Side-chain replacements in a nanobody against the protease Prp

The ribosomal processing cysteine protease Prp from Ruminococcus sp. poses a problem of mixed chemistry. At this site, a helix and neighboring strands place acidic, basic and hydrophobic side chains close together. A binder must cover the nonpolar surface while giving each polar group it takes from water a new partner.

Target sequence: MIKAEFFLKNSRFSGFRISGHSGYSDEGSDIVCASVSSAAMLTANMITDDFRIDASVSAENKILELKTKNIPDDSPAYRIINALYSHLDFIEQEYGDFITLRIIDNTEV

Starting nanobody sequence: QVQLVEYGGGSVQAGGYLRLSCVASGSTYPIIYMGWYRQAPGKERELVASIRNRGDITYADSVKGRFTISRDNAKNTVYLQMNSLKPEDTAVYYCAAIYLDPDGRLYWGQGTQVTVSS

Predicted starting complex, target first:
């Protein structure tokens, strides 16, 4: 099962961590894993490379994590992270046995 | 305009119970997260319990086994059943929610006082 954890900071989504495997199909043909990994990587790359938001990104041991430091209040980065949540929420609705979303508020991050 | 209104606060003796409710209104977007937070005098606001629209529930360690969060989606309402109350549970309790809207932020209620006397 994929775990998609979204972090709150200052009442806004500030980052995410994607871990685990869906178990939907074999690794080379798993459309759930592929869809989640592609969307998460695109999101992380836009935040760091396109919008130049100060963030730590790691993609080790099959864990993709983005943690932003300070997002300006009017930055499109908030909307992009929110769009990733929406997209994965839609996948969870159809593939709930293979992915679960969590929202984590400031007590662990 | 989004509004969250807490009900059910009050004073009880240690070992007692209270049930809080929070009614959310003012948006056509679906609610994806509701939570109870508390703030004791001189302390920072802390998460007590939260529930996601698909049933992911989190509790603070200090309330596990004593408090139960639940929701009624038809009424946009979240509940907190508080059993075996301790003086340490004395705080203002706040309801919070996230809507699946373009802003993706927490909205806060005004708070309700819970006082537990020994």
């Amino acid at each position: 099962m994929i775990k998609a954890e979204f972090f709150l900071k200052n009442s806004r989504f500030s980052g995410f961590r994607i871990s685990g495997h869906s178990g939907y199909s074999d690794e080379g043909s798993d459309i759930v894993c592929a869809s989640v990994s592609s969307a998460a990587m695109l999101t992380a790359n836009m935040i760091t490379d396109d919008f130049r938001i100060d963030a730590s990104v790691s993609a080790e041991n099959k864990i993709l994590e983005l943690k932003t430091k300070n997002i300006p209040d009017d930055s499109p980065a908030y909307r992009i992270i929110n769009a990733l949540y929406s997209h994965l929420d839609f996948i969870e609705q159809e593939y709930g046995d293979f992915i679960t979303l969590r929202i984590i508020d400031n007590t662990e991050v | 305009q989004v509004q969250l209104v807490e009900y059910g606060g009050g004073s009880v003796q240690a070992g007692g119970y209270l049930r809080l409710s929070c009614v959310a209104s003012g948006s056509t977007y679906p609610i994806i997260y509701m939570g109870w937070y508390r703030q004791a005098p001189g302390k920072e606001r802390e998460l007590v319990a939260s529930i996601r629209n698909r049933g992911d529930i989190t509790y603070a360690d200090s309330v596990k086994g004593r408090f139960t969060i639940s929701r009624d989606n038809a009424k946009n309402t979240v509940y907190l059943q508080m059993n075996s109350l301790k003086p340490e549970d004395t705080a203002v309790y706040y309801c919070a929610a996230i809507y699946l809207d373009p802003d993706g932020r927490l909205y806060w209620g005004q708070g309700t006082q819970v006082t537990v006397s020994s």

Residues are numbered sequentially along each chain, without an antibody numbering scheme. All structures here, and every gain, loss or tie, come from computation rather than measurement.

In the starting model, the nanobody's CDR1 loop rests on target Y85 and I103. CDR2 faces the target's acidic D89 and E92 and its basic R102, while CDR3 spans target L8, S11, R12 and the helix around N82. Framework Y37 hydrogen-bonds to target D105. Each trial alters the current lead, meaning the best design so far, and is compared with it.

Trial 1. Y33N/R52K/R54K/R105S is predicted to leave the nanobody's hold on the target much looser than the current lead's. In CDR1, N33 scarcely reaches target I103, on which the tyrosine rested. In CDR2, K52 loses the arginine's links to target Y85 and D89, and K54 loses a salt bridge to target E92. In CDR3, S105 leaves target R12 for a backbone hydrogen bond with target S11. The nanobody shifts, and its Y37 releases target D105. No single replacement can be blamed, and the set is dropped.

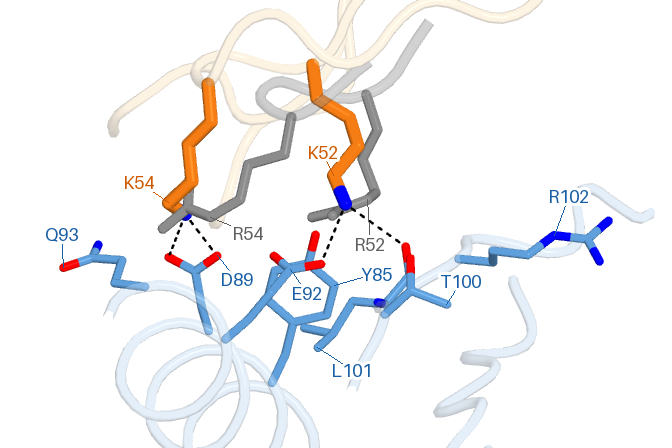
R52K and R54K near target Y85, D89 and E92, with old side chains gray, new ones orange and target residues blue. Dashes in these pictures mark polar contacts in a single prediction; only those that persist from model to model count as bonds in the text.

Trial 2. According to the model, R105E likely diminishes binding greatly. Nanobody R105 lies against target R12, two positive charges side by side, and glutamate turns that pairing into a salt bridge. Elsewhere, nanobody T58 loses its hydrogen bond to target R102. These contacts hardly explain so large a drop, a reminder that an attractive local pair need not improve the whole complex. R105 stays.

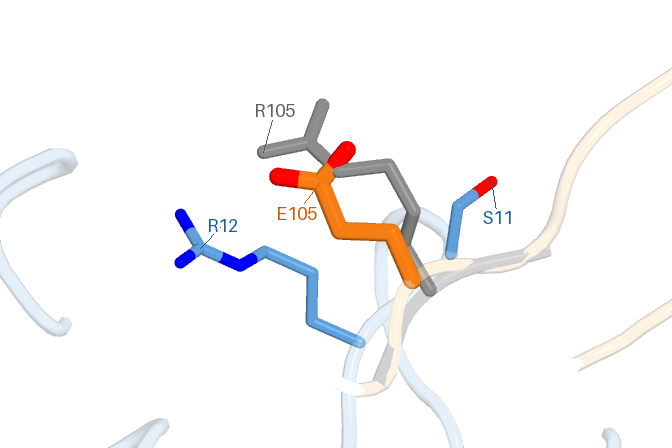
R105E with target S11 and R12.

Trial 3. Against the current lead, G104D is predicted to make a far poorer binder. This CDR3 glycine only grazes target S11, R12, F13 and N82, and with aspartate the model finds no reliable binding arrangement. A charged group may be costly in this close, partly aromatic space, but that is an inference. Glycine is retained.

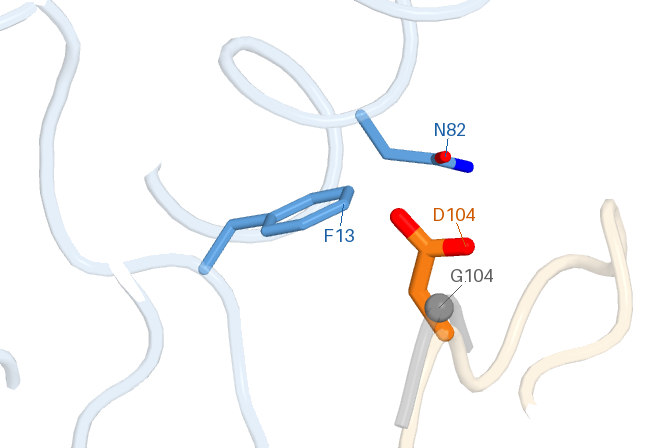
G104D with target F13 and N82.

Trial 4. For the L100I variant, predicted affinity falls sharply. The CDR3 leucine lies across Y85 and S86 of the target helix, whereas isoleucine keeps only S86. Although nanobody I98 gains contact with target F13, nanobody D56 loses target R102 and nanobody P102 loses its backbone bond to target N82. Branching nearer the backbone probably spoils the fit, despite equal size. L100 stays.

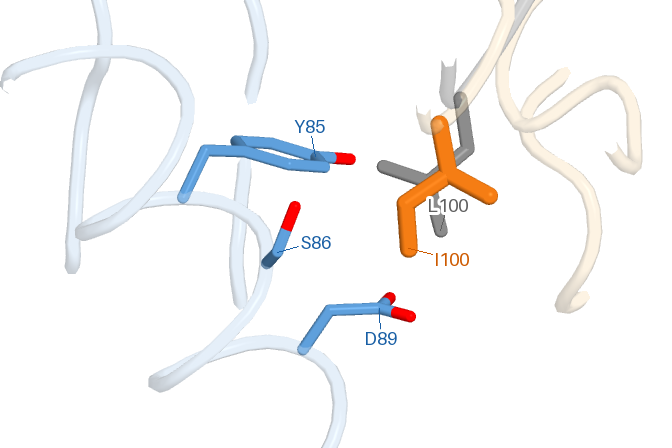
L100I with target Y85, S86 and D89.

Trial 5. The computed binding verdict for R105V is that it worsens. Valine still touches target R12 and removes the like-charge pairing, while nanobody T58 again loses its bond to target R102. Relieving the apparent repulsion brings no net benefit, so arginine remains.

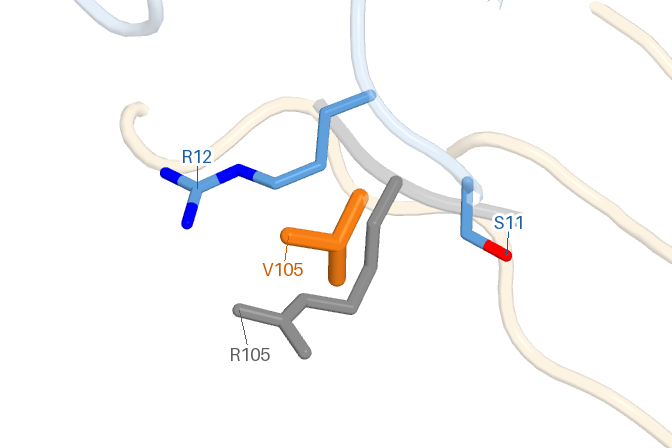
R105V with target S11 and R12.

Trial 6. In this nanobody, R54K/D56Q/Y99W/D101T is predicted to boost binding. In CDR2, K54 keeps the salt bridges to target D89 and E92, though not the arginine's packing, and Q56 rests on target R102 without the former salt bridge. In CDR3, T101 preserves the backbone bond to target N82, and W99, like the tyrosine, makes no lasting contact. Nanobody R52 and I98 lose some packing on the target strand. The contacts do not explain the gain or single out a replacement. All four enter the current lead.

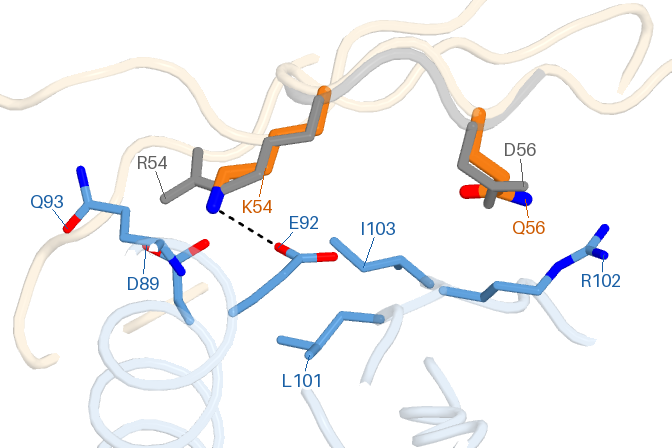
R54K and D56Q with target D89, E92, Q93 and R102.

Trial 7. I32D/R52I/G104L/R105N leaves the modelled hold on the target far looser. The set puts a charge where CDR1 I32 covered target Y85 and I103, removes the polar network of nanobody R52, adds bulk near target F13 and shortens the side chain beside target R12. No dependable complex emerges, so individual effects cannot be separated. The set is discarded.

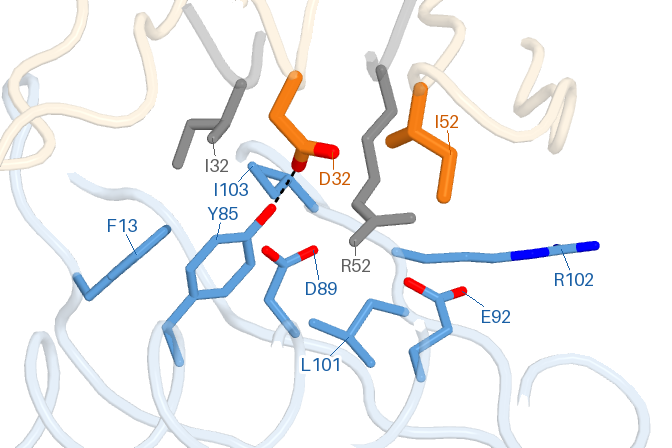
R52I and I32D with target Y85, D89, E92 and I103.

Trial 8. The model says that R105L likely diminishes binding. Leucine lies against target R12 as arginine did, without the positive charge. Since valine also falls short, nonpolar contact alone seems an inadequate substitute at this nanobody position. R105 is kept.

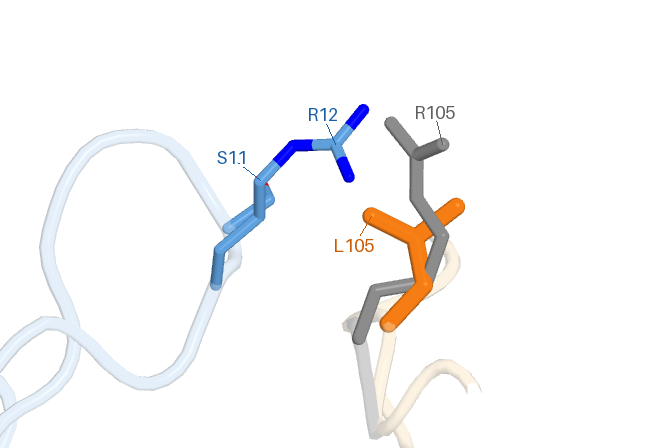
R105L with target S11 and R12.

Trial 9. Compared with the current lead, K54N is expected to give a much poorer binder. The lysine forms salt bridges with both target D89 and E92, and with asparagine the model cannot settle on a bound position. A short, neutral amide presumably lacks the reach and charge to serve this acidic pair. K54 stays.

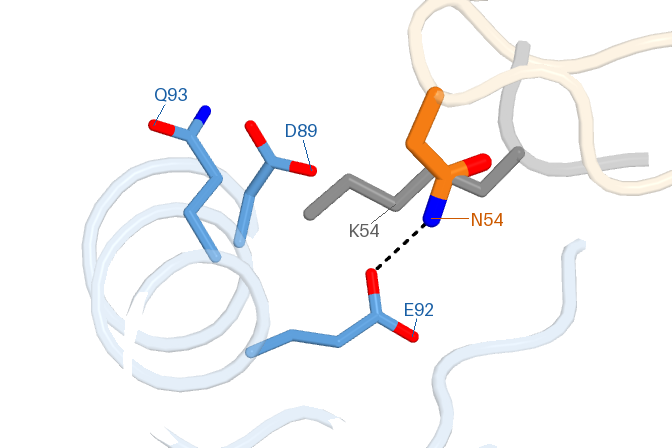
K54N with target D89, E92 and Q93.

Trial 10. For the N53D variant, computed affinity rises above that of the current lead. The CDR2 asparagine only brushes target Y85, and the aspartate sits near target D89, which would normally repel it. The contacts leave the gain unexplained, although an acid between nanobody R52 and K54 might help organize the loop. D53 is carried forward.

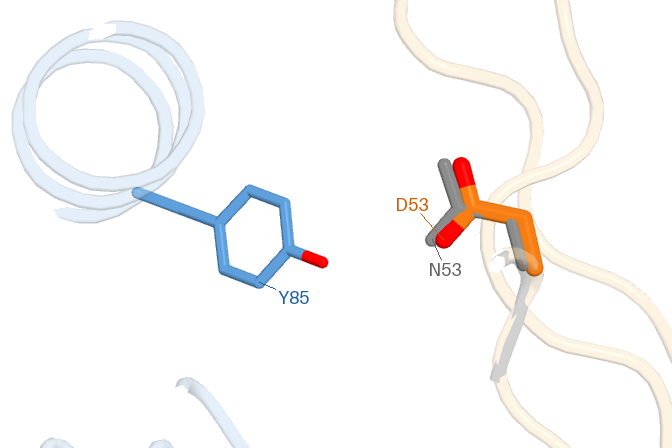
N53D with target Y85.

Trial 11. The predicted verdict on Y33V is much worse binding. Valine still touches target I103, but nanobody Q56 loses contact with target R102, and nanobody L100 with target Y85. New contacts with target Q93 and F13 evidently do not compensate. The larger tyrosine ring may help seat the neighboring loops, and it is retained.

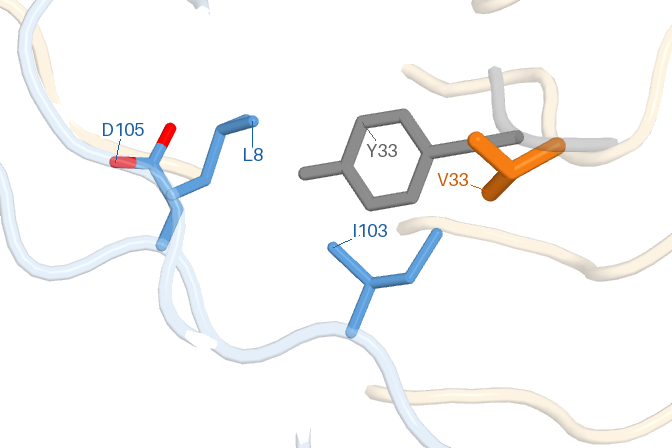
Y33V with target L8, I103 and D105.

Trial 12. In this nanobody, G104S boosts predicted binding. Where glycine barely reached target F13 and N82, serine packs against the first and hydrogen-bonds to the second. Nanobody D53 is no longer close to target D89, while framework W108 loses its bond to target S11. A small, neutral hydroxyl group plausibly fills this space without the cost of aspartate's charge. S104 joins the current lead.

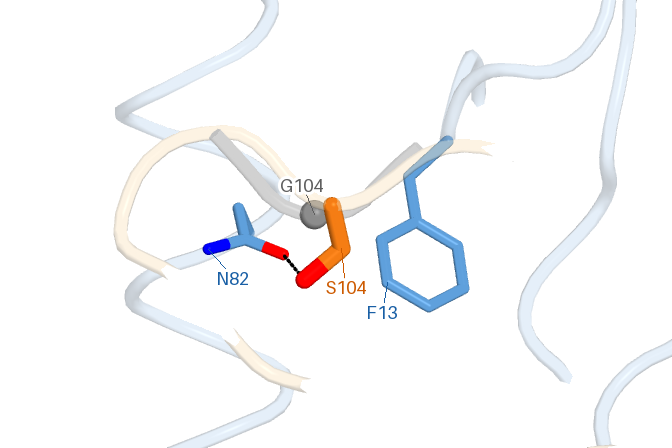
G104S with target F13 and N82.

Trial 13. R52W is predicted to loosen the hold on the target greatly. The arginine forms salt bridges with target D89 and E92 and hydrogen bonds with target Y85 and the backbone of target L101. Tryptophan yields no trustworthy arrangement, perhaps because its broad, rigid ring cannot fit between helix and strand. R52 stays.

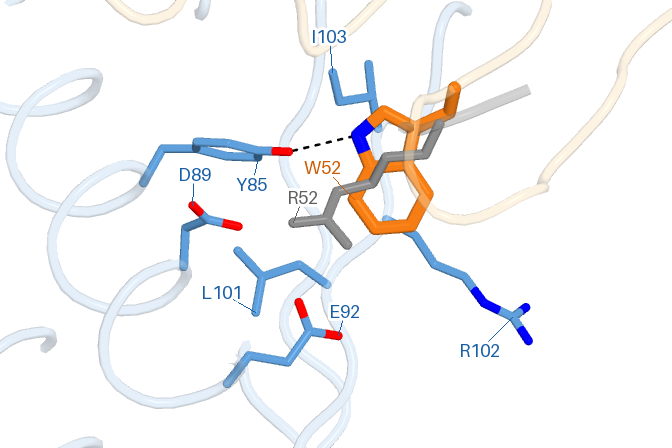
R52W with target Y85, D89, E92 and L101.

Trial 14. By the model's account, I32L likely diminishes binding substantially. In the current lead, the isoleucine touches target F13, Y85 and I103, while leucine misses F13. Nanobody D53 also returns toward target D89, and nanobody S104 gains a backbone bond to target N82. As at nanobody position 100, branching seems to matter, here with the opposite preference. I32 remains.

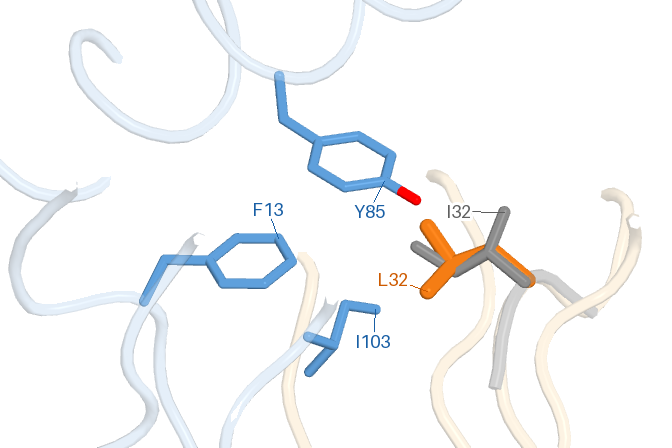
I32L with target F13, Y85 and I103.

Trial 15. Against the current lead, R105K is predicted to leave the binder about as good as before. Lysine makes only glancing contact with target S11 and R12, and nanobody L106 loses its packing on target L8. Given the results for glutamate, valine and leucine, a long, positive side chain may matter more here than contact with target R12. The lead keeps arginine.

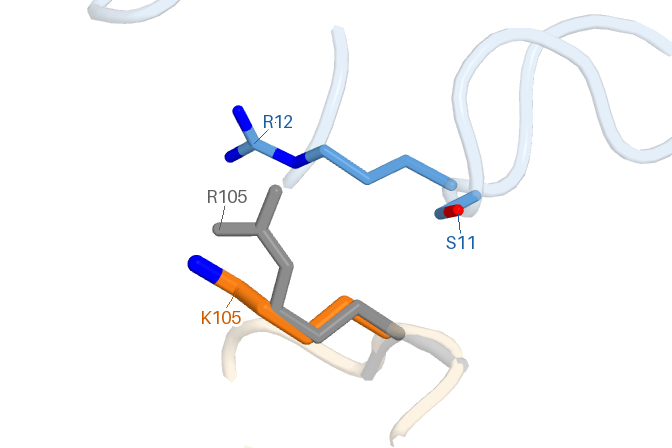
R105K with target S11 and R12.

Trial 16. For the R52M variant, predicted affinity stays roughly level. Methionine gives up the arginine's salt bridges and hydrogen bonds and lies against target R102 and I103. Nanobody Q56 takes over bonding to the backbone of target L101, and nanobody I98 gains target I103, though nanobody I32 loses target F13. A slender, flexible side chain can apparently trade polar contacts for packing, as tryptophan could not. With no clear gain, R52 stays.

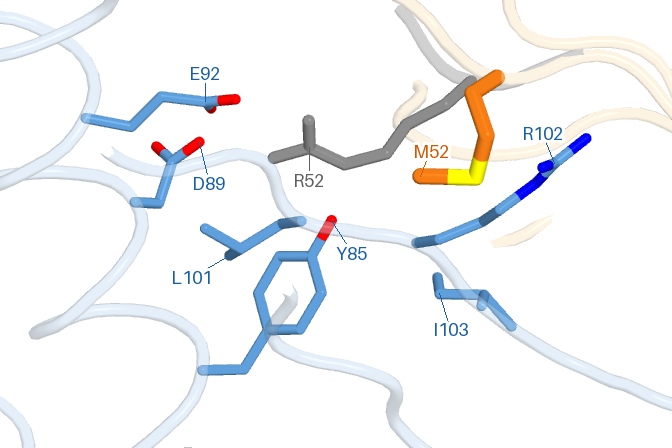
R52M with target D89, E92, R102 and I103.

Trial 17. The modelled verdict for I98Y is worsened binding. Tyrosine keeps this CDR3 position's contact with target L8, adds target F13 and hydrogen-bonds to target N82. Despite further gains elsewhere, nanobody P102 loses its backbone bond to target N82, nanobody D103 its salt bridge to target R12, and nanobody K54 its bond to the backbone of target D89. The larger ring may displace more useful interactions than it makes. I98 is retained.

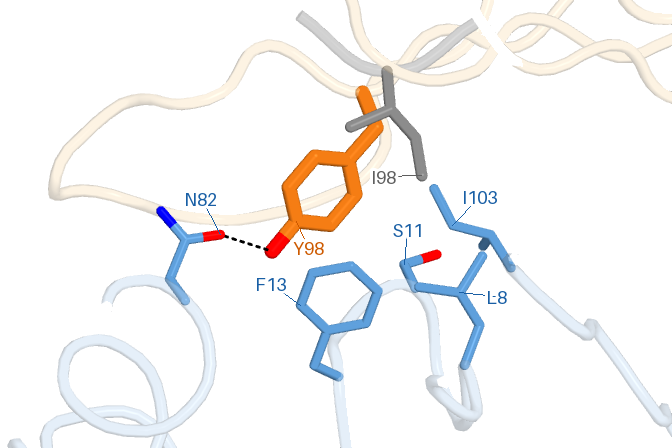
I98Y with target L8, F13 and N82.

Trial 18. In this nanobody, Q56E does not appreciably alter predicted binding. Glutamate keeps the glutamine's hydrogen bond to target T100 and packing on target R102. Its charge lies near target E92 and forms no salt bridge with target R102, so it seems tolerated without being useful. Q56 stays.

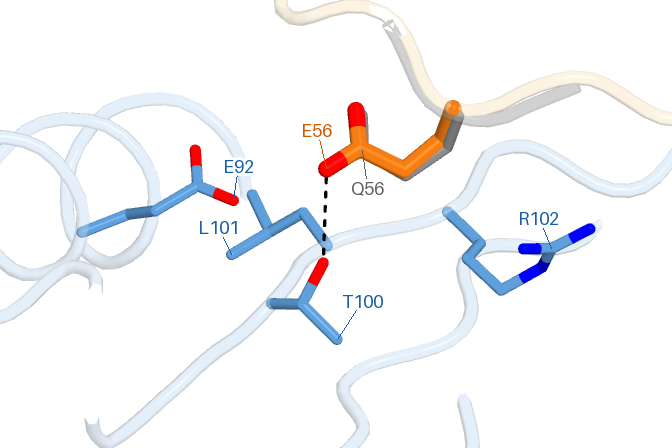
Q56E with target E92, T100 and R102.

The best design carries N53D/R54K/D56Q/Y99W/D101T/G104S. It is predicted to bind far better than the starting nanobody, with a confidently modelled interface.

Final nanobody sequence: QVQLVEYGGGSVQAGGYLRLSCVASGSTYPIIYMGWYRQAPGKERELVASIRDKGQITYADSVKGRFTISRDNAKNTVYLQMNSLKPEDTAVYYCAAIWLTPDSRLYWGQGTQVTVSS

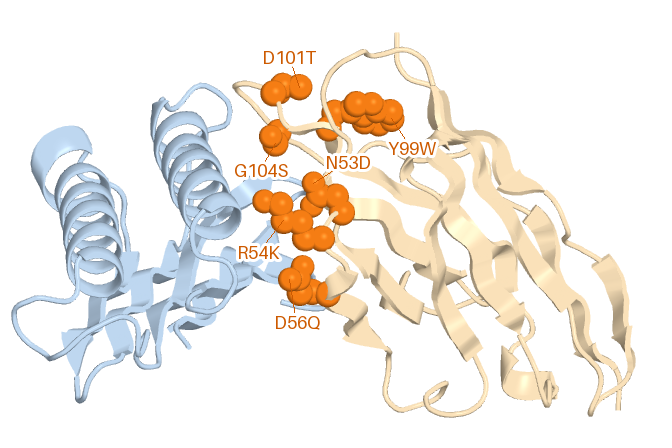
The whole final complex, with the target pale blue, the nanobody pale orange and side chains that differ from the start as orange spheres.

For this target, the predictions favor closely fitted hydrophobic side chains over its F13, Y85, I103 and L8. On the nanobody, that means isoleucine at 32 and 98, tyrosine at 33 and leucine at 100. Even swaps between leucine and isoleucine are costly at 32 and 100.

At the target's acidic D89 and E92, the models favor a long, positive side chain at nanobody position 54. Position 52 accepts arginine or methionine, and 56 glutamine or glutamate. Aspartate is preferred to asparagine at 53, for reasons the contacts leave open.

In CDR3, the predictions favor serine at 104 against target F13 and N82, with the loop's backbone bonds to target N82 intact, and arginine or lysine at 105 despite the nearby target R12. They weigh against tryptophan at 52, asparagine at 54, valine at 33, tyrosine at 98, aspartate at 104, and acidic or branched nonpolar residues at 105.